A binder for this site on a Sigma-70 family RNA polymerase sigma factor, from the PVC group of bacteria, faced a mixed chemical problem. The target's helices presented nonpolar patches interspersed with arginines and acidic residues, so covering the oily surface also meant accommodating the charges beside it.

Target sequence: MQSRHEQFADLFILCQDRVYAYVVSLLARRADAEEVFQQTSMILWRKWDEFSPGGDQAGDFVRWACGIAHFEVMNHLRKAERRVVALDRDVMDLIAAEQLQLHDELSERRAALEHCLGQLPPRQRELLESAYAGVEPIKDIARRLGQTANAAYVALRRIRHAVADCITRRVARGAE

Starting minibinder, 78 residues: MTKKEREPFNLLALANIPFDENEEELFEIAEKMGEMDSLEEVLKYLAEELKKVSPEVREKVIKIYLLMVDIFVEIERE

Backbone model:
Amino acid sequence: MQSRHEQFADLFILCQDRVYAYVVSLLARRADAEEVFQQTSMILWRKWDEFSPGGDQAGDFVRWACGIAHFEVMNHLRKAERRVVALDRDVMDLIAAEQLQLHDELSERRAALEHCLGQLPPRQRELLESAYAGVEPIKDIARRLGQTANAAYVALRRIRHAVADCITRRVARGAE
Amino acid sequence: MTKKEREPFNLLALANIPFDENEEELFEIAEKMGEMDSLEEVLKYLAEELKKVSPEVREKVIKIYLLMVDIFVEIERE
């Protein structure tokens, strides 16, 4: 049976990257995010006795911690001498809601992406990856692959749809 | 964002672009986000862009942005 201190340490270690990502999503600058995250972490420890999880202990910890982080982000923005980014409140609320819900989905979609890319024929994979690496104009990629620029654009759209469809099927299967 | 950071983002953005009538608009926005040099520039772009788009496009663009954040956090740990 764990002590309360050990229980906090385990949950914090498990969840801290999700809480940090939440702060980064709202502030973007590393220095600001690190400062607010440190302040949040101290408050989480001080308020540990107030944490009362339901059935999903890690999920409840993340929701509780991100609620505290939200207030610390707002304090930081109010005190800042210059505004780094001015988001509308409704946009901030959408980011906050999506971050809490999306975390596990992002992991699944990454794994699905790797699998679905592996199933592409090598030439299709090369075209897709070269196009999205962003270092080479599509016309030059097409020339290397023996295609017109227009044929490459059409192929890319079809490949994107095929990969996205593959990912959707894999994520749906995992959710079942 | 460096070229190495942009490559995984561009591929993951593909994973989160759904098949619907707004696909071309989403793809253009995702390409612009991938061309930016920092997460701060991306967030500044989104602060203006998200006001212009439908609620459905907004939700999807936010999901793409959160992929960038996740990659950013992962790279910082390395």

All structures and binding effects described here were computed, and confirming them would take experiments. Each variant was compared with the parent sequence, the best design up to that point.

## Variant 1

As a result of swapping asparagine 10 to glutamine, leucine 43 to isoleucine and glutamate 76 to leucine, predicted affinity decreased. Binder Ile43 still lay against target Ala28 and Leu87. The other swaps removed hydrogen bonds to target Tyr132 and Tyr20 and a salt bridge to target Arg30, losses that may have contributed.

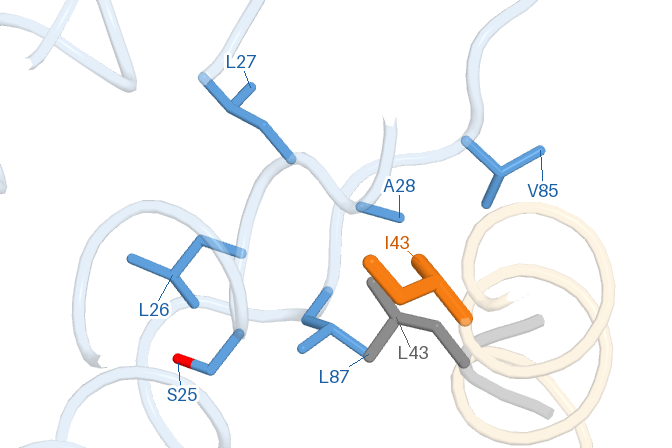
Leucine 43 to isoleucine near target Ala28 and Leu87, with the old side chain gray, the new one orange and target residues blue. Only one of the repeated predictions is pictured each time, with dashes for its possible hydrogen bonds; a bond that most other predictions lack is treated as absent in the text.

## Variant 2

Tyrosine 65 to methionine, valine 73 to threonine and glutamate 76 to tyrosine, applied together, yielded a looser predicted binder. Binder Met65 lacked the hydroxyl that had bonded to the target's Ser25 backbone, and Thr73 withdrew from target Tyr20 and Ala21. The binder shifted, its Tyr76 meeting target Gln99 instead of Arg30.

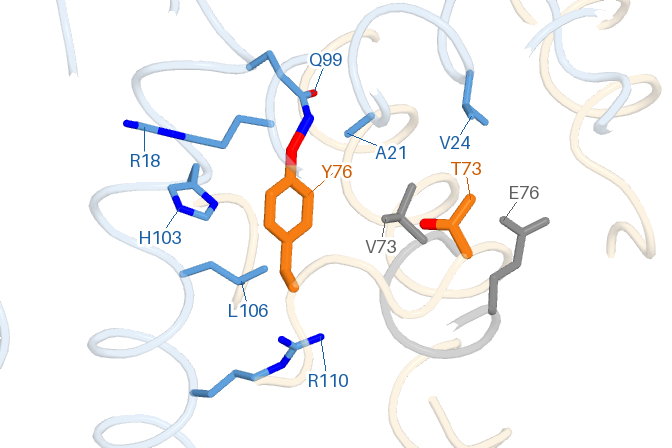
Glutamate 76 to tyrosine and valine 73 to threonine near target Val24, Gln99 and His103, with the old binder overlaid on the new pose.

## Variant 3

For phenylalanine 19 to threonine, isoleucine 62 to arginine and valine 69 to asparagine, the computed effect was strongly unfavorable for binding. No reliable bound arrangement emerged. Binder Ile62 had covered target Leu94 and Ile95, and Val69 target Ala21 and Val24, nonpolar patches that probably suited polar replacements poorly.

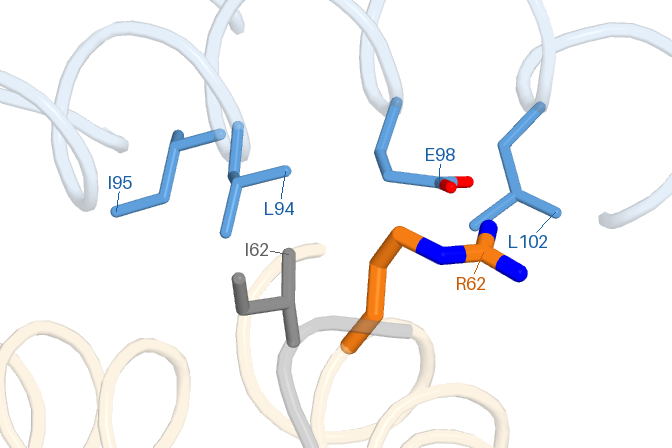
Isoleucine 62 to arginine, overlaid on the earlier pose near target Leu94, Ile95 and Glu98.

## Variant 4

The form carrying leucine 14 to phenylalanine, arginine 58 to histidine and isoleucine 62 to tyrosine was predicted to grip the target far less tightly. Its placement was uncertain. Rings may have been too bulky where binder Leu14 had met target Leu128 and Tyr132, and where Ile62 had met target Leu94.

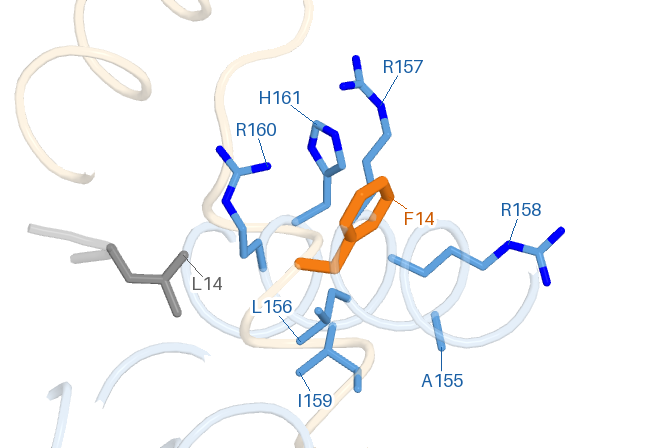
Leucine 14 to phenylalanine, overlaid on the earlier pose near target Leu156 and Arg160.

## Variant 5

Our model suggested that swapping phenylalanine 19 to tyrosine, leucine 39 to phenylalanine and glutamate 40 to aspartate hindered recognition of the target. Binder Phe39 gained contact with target Val24, but Tyr19 lost target Ala164. Binder Asp40, perhaps too short, did not keep the salt bridge to target Arg29.

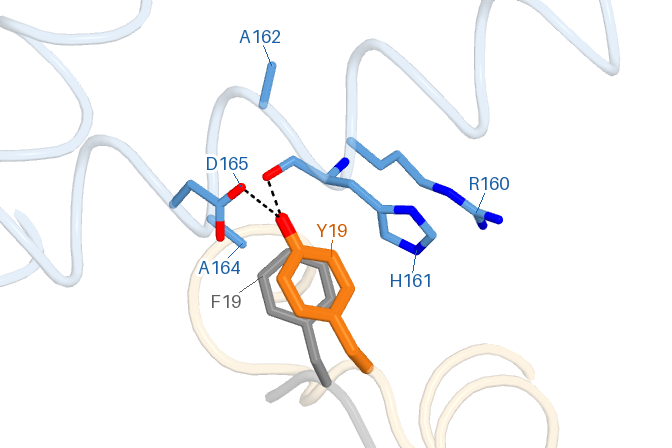
Phenylalanine 19 to tyrosine beside target His161 and Ala164.

## Variant 6

With phenylalanine 27 to glycine, glutamate 59 to lysine and tyrosine 65 to leucine, modelled binding went down. Binder Gly27 left target Tyr132 and Arg160, Leu65 lost the hydrogen bond to target Ser25, and the binder moved. Removing a like-charge pairing with target Glu98 apparently did not compensate.

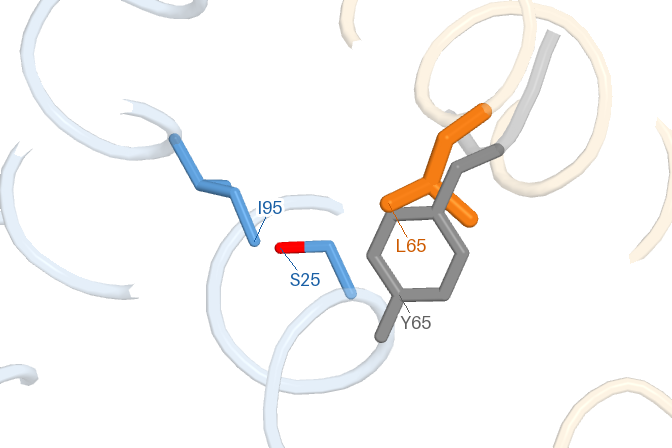
Tyrosine 65 to leucine near target Ser25 and Ile95, with the old binder overlaid on the new pose.

## Variant 7

After swaps of asparagine 10 to tyrosine, phenylalanine 19 to alanine and phenylalanine 27 to lysine, predicted affinity roughly held. Binder Tyr10 touched target Tyr132 without the former hydrogen bond, Ala19 disengaged, and Lys27 approached the positive target Arg157 and Arg160. The contacts did not explain this tolerance, and the parent sequence remained the starting design.

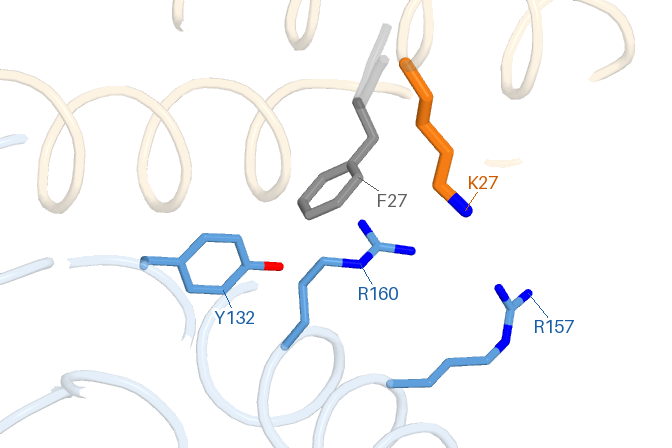
Phenylalanine 27 to lysine beside target Tyr132, Arg157 and Arg160.

## Variant 8

Proline 8 to alanine, asparagine 16 to glutamate and leucine 67 to glutamate together yielded a tighter predicted binder. Binder Asn16 had hydrogen-bonded to target Arg109, while Leu67 had rested on target Leu106. Both new glutamates formed salt bridges with that arginine, whose guanidinium group can engage more than one carboxylate, and binder Ala8 only grazed target Leu113. Charge pairing was a plausible cause, though no swap was tested alone. All three entered the parent sequence.

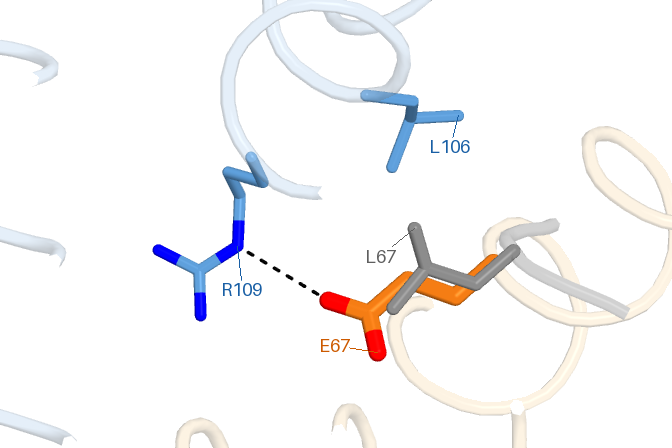
Leucine 67 to glutamate beside target Leu106 and Arg109.

## Variant 9

For glutamate 23 to leucine, the computed effect was strongly unfavorable for binding. Binder Glu23 had formed salt bridges with target Arg157 and Arg160, whereas leucine found no lasting contact. This lone swap suggested that the paired arginines needed an acidic partner here.

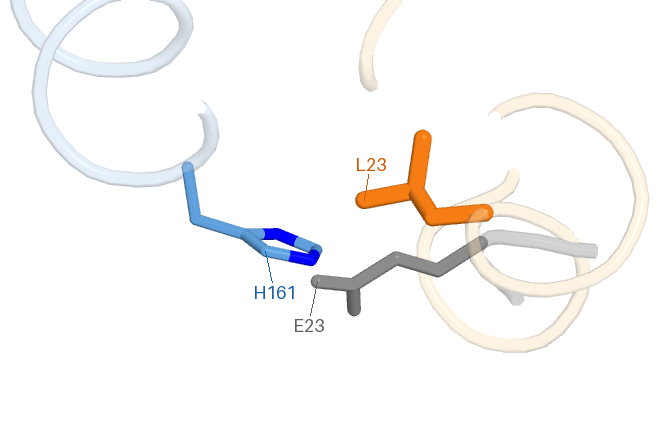
Glutamate 23 to leucine near target His161, with the old binder overlaid on the new pose.

## Variant 10

The form with glutamate 16 to lysine, glutamate 23 to glutamine and valine 69 to leucine was expected to grip the target far less tightly. It could not be placed reliably. Reversing the charge facing target Arg109 and neutralizing the one facing target Arg157 and Arg160 probably contributed.

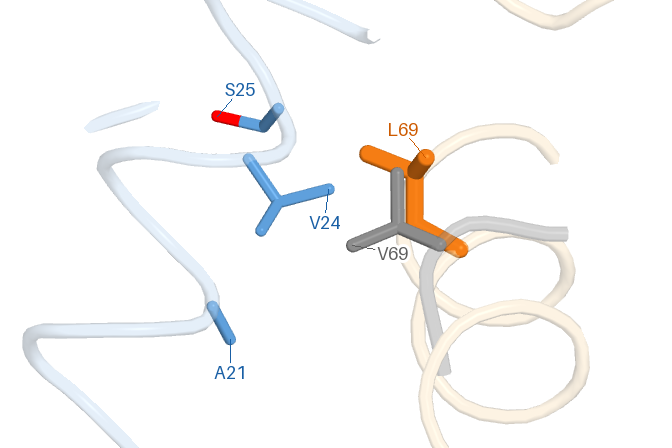
Valine 69 to leucine beside target Ala21, Val24 and Ser25.

## Variant 11

Our model suggested that swapping glutamate 7 to proline, phenylalanine 27 to leucine and valine 73 to lysine greatly hindered recognition. Binder Leu27 lost the packing against target Tyr132, and Lys73 kept target Ala21 but lost Tyr20 and Val24. Proline may also have disturbed the binder's first helix.

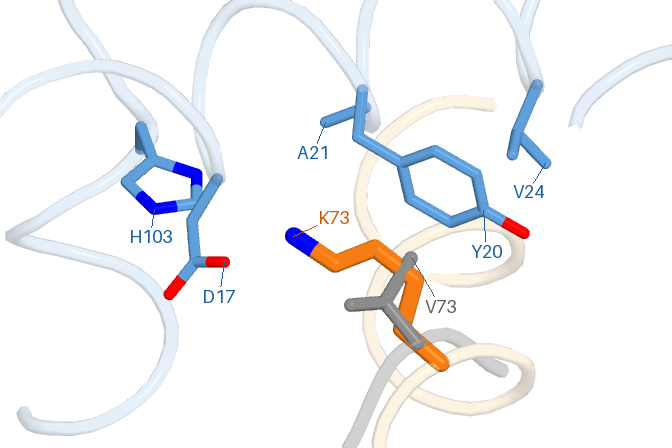
Valine 73 to lysine beside target Tyr20, Ala21 and Val24.

## Variant 12

With leucine 11 to alanine, leucine 12 to phenylalanine and glutamate 40 to tyrosine, predicted binding dropped sharply. The complex had no dependable geometry. Both binder leucines had touched target Leu113, so resizing them may have spoiled the fit, while tyrosine could not replace the charge facing target Arg29.

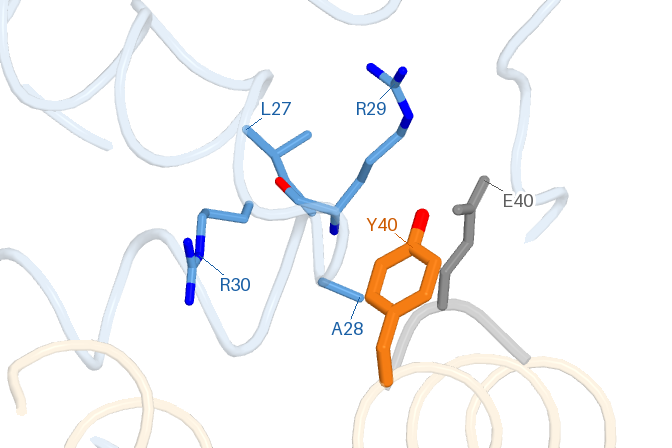
Glutamate 40 to tyrosine, overlaid on the earlier pose near target Ala28 and Arg29.

## Variant 13

As a result of swapping tyrosine 65 to glutamine, glutamate 67 to valine and aspartate 70 to tryptophan, computed affinity fell steeply. Binder Gln65 kept the hydrogen bond to target Ser25 but lost target Ile95. Binder Trp70 spread across target Ala21, His103 and Leu106, yet this apparently could not offset the lost salt bridges to target Arg109 and Arg110.

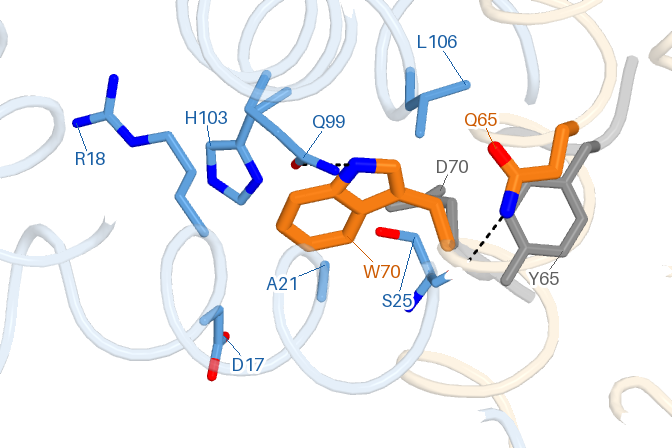
Aspartate 70 to tryptophan and tyrosine 65 to glutamine near target Ser25, Gln99, His103 and Leu106.

## Variant 14

Asparagine 10 to leucine, glutamate 23 to asparagine and valine 69 to isoleucine, applied together, yielded a much looser predicted binder. Binder Ile69 added contact with target Ala21, but Leu10 lost the hydrogen bond to target Tyr132. Neutral Asn23 released target Arg157 and Arg160, again suggesting that the acid mattered.

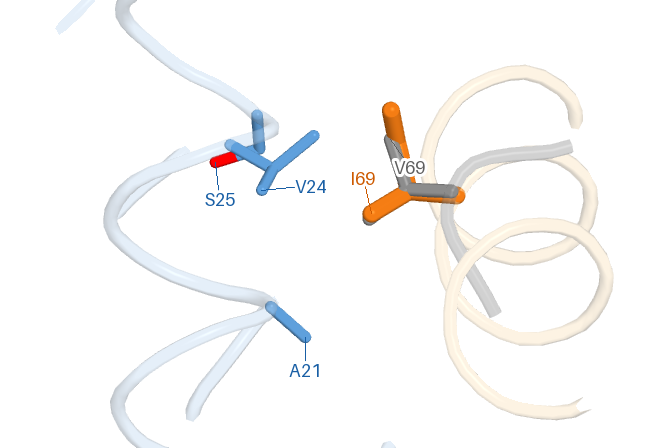
Valine 69 to isoleucine beside target Ala21, Val24 and Ser25.

## Variant 15

For leucine 43 to tryptophan, the modelled effect was unfavorable for binding. The indole reached target Leu26 and Leu27 but left Val85, and elsewhere binder Glu67 lost its salt bridge to target Arg109. The extra bulk may have unsettled the wider fit.

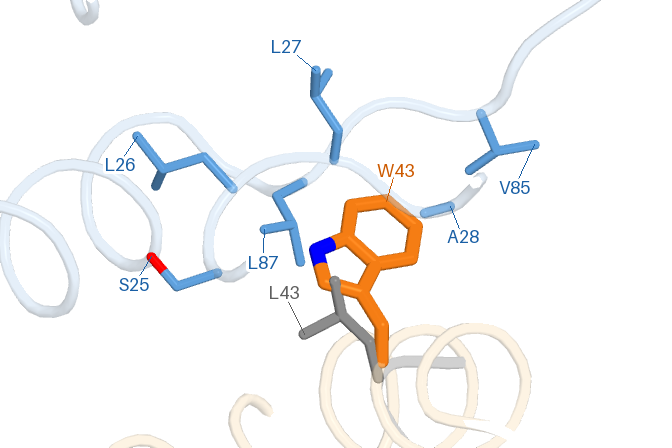
Leucine 43 to tryptophan among target Leu26, Ala28, Val85 and Leu87.

## Variant 16

The glutamate 7 to arginine form was predicted to grip the target more tightly. Binder Glu7 had simply rested against target Ala133. Arginine kept that contact and added salt bridges to target Glu114 and Glu129. Its long, positive side chain apparently suited this acidic pair well enough to outweigh the nearby target Arg125. The swap joined the parent sequence.

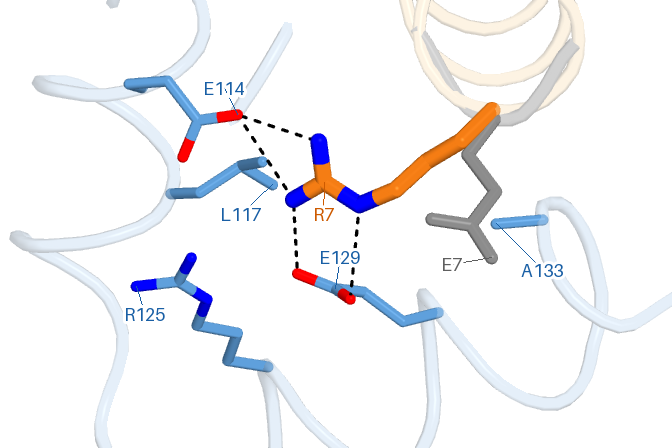
Glutamate 7 to arginine among target Glu114, Arg125, Glu129 and Ala133.

## Variant 17

Our model suggested that swapping leucine 43 to phenylalanine, valine 73 to lysine and glutamate 76 to glutamine severely hindered recognition. Binder Phe43 retained leucine's partners. However, Lys73 again lost target Tyr20 and Val24, and Gln76 gave up the salt bridge to target Arg30, either of which may have been costly.

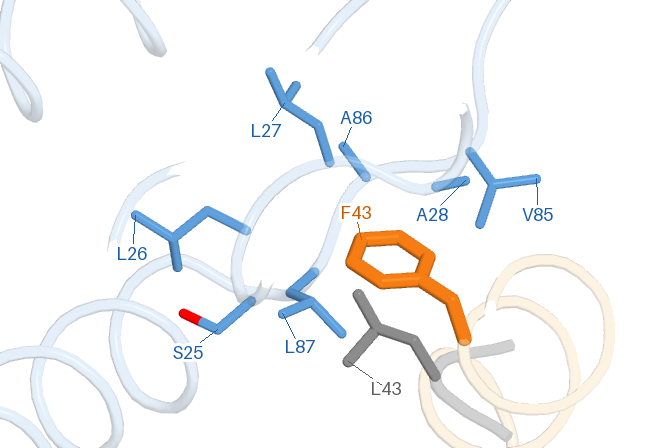
Leucine 43 to phenylalanine among target Leu26, Ala28, Val85 and Leu87.

## Variant 18

With alanine 15 to leucine, glutamate 40 to serine and glutamate 74 to tyrosine, predicted binding went down sharply. Binder Leu15 met target Ile167 instead of Ala164, and Ser40 only brushed target Arg29. Salt bridges from binder position 74 to target Arg110 and from binder Arg7 to target Glu114 disappeared, plausibly adding to the decline.

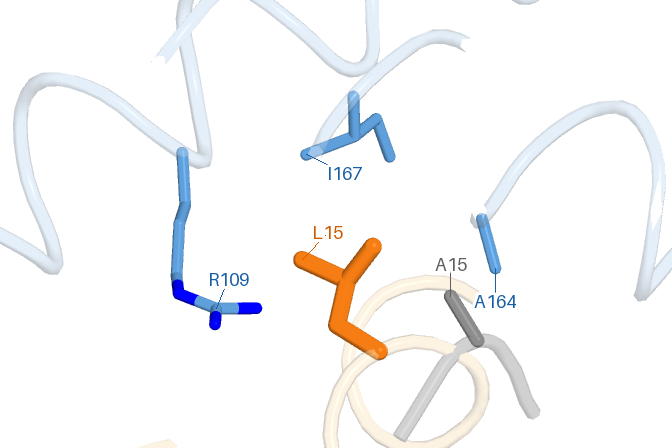
Alanine 15 to leucine near target Arg109, Ala164 and Ile167.

## What the predictions favored

The best design was variant 16, which carried glutamate 7 to arginine, proline 8 to alanine, asparagine 16 to glutamate and leucine 67 to glutamate. It was predicted to be far better than the start, with a confidently modelled interface.

Final sequence: MTKKERRAFNLLALAEIPFDENEEELFEIAEKMGEMDSLEEVLKYLAEELKKVSPEVREKVIKIYLEMVDIFVEIERE

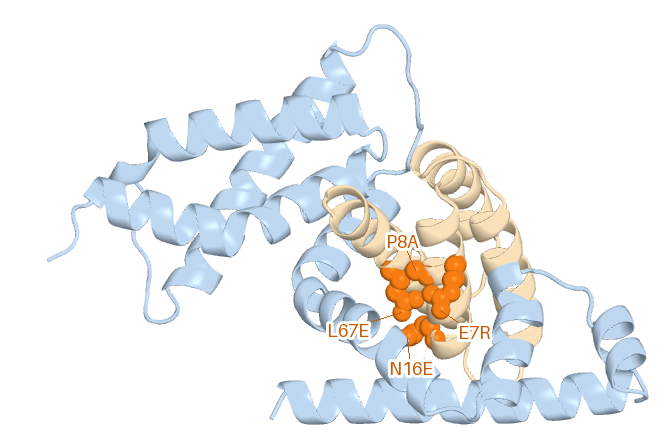
The final complex, with the target pale blue, the binder pale orange and side chains that differ from the start as orange spheres.

The predictions favored matched charges. Single swaps supported arginine at binder position 7, facing target Glu114 and Glu129, and glutamate at 23, facing target Arg157 and Arg160. Grouped swaps pointed less directly to acids at binder positions 16 and 67 for target Arg109, at 70 and 74 for target Arg110, and at 76 for target Arg30.

Between these charges, the favored binder kept moderately sized aliphatic side chains: leucines at 11, 12, 14 and 43, Ile62, and valines at 69 and 73. Its Tyr65 supplied both packing and a hydrogen bond to the target backbone. Of these positions, only 43 was tested alone. The predictions argued against removing the acids that faced target arginines, placing polar groups on nonpolar patches, and substituting large rings where smaller side chains already fitted.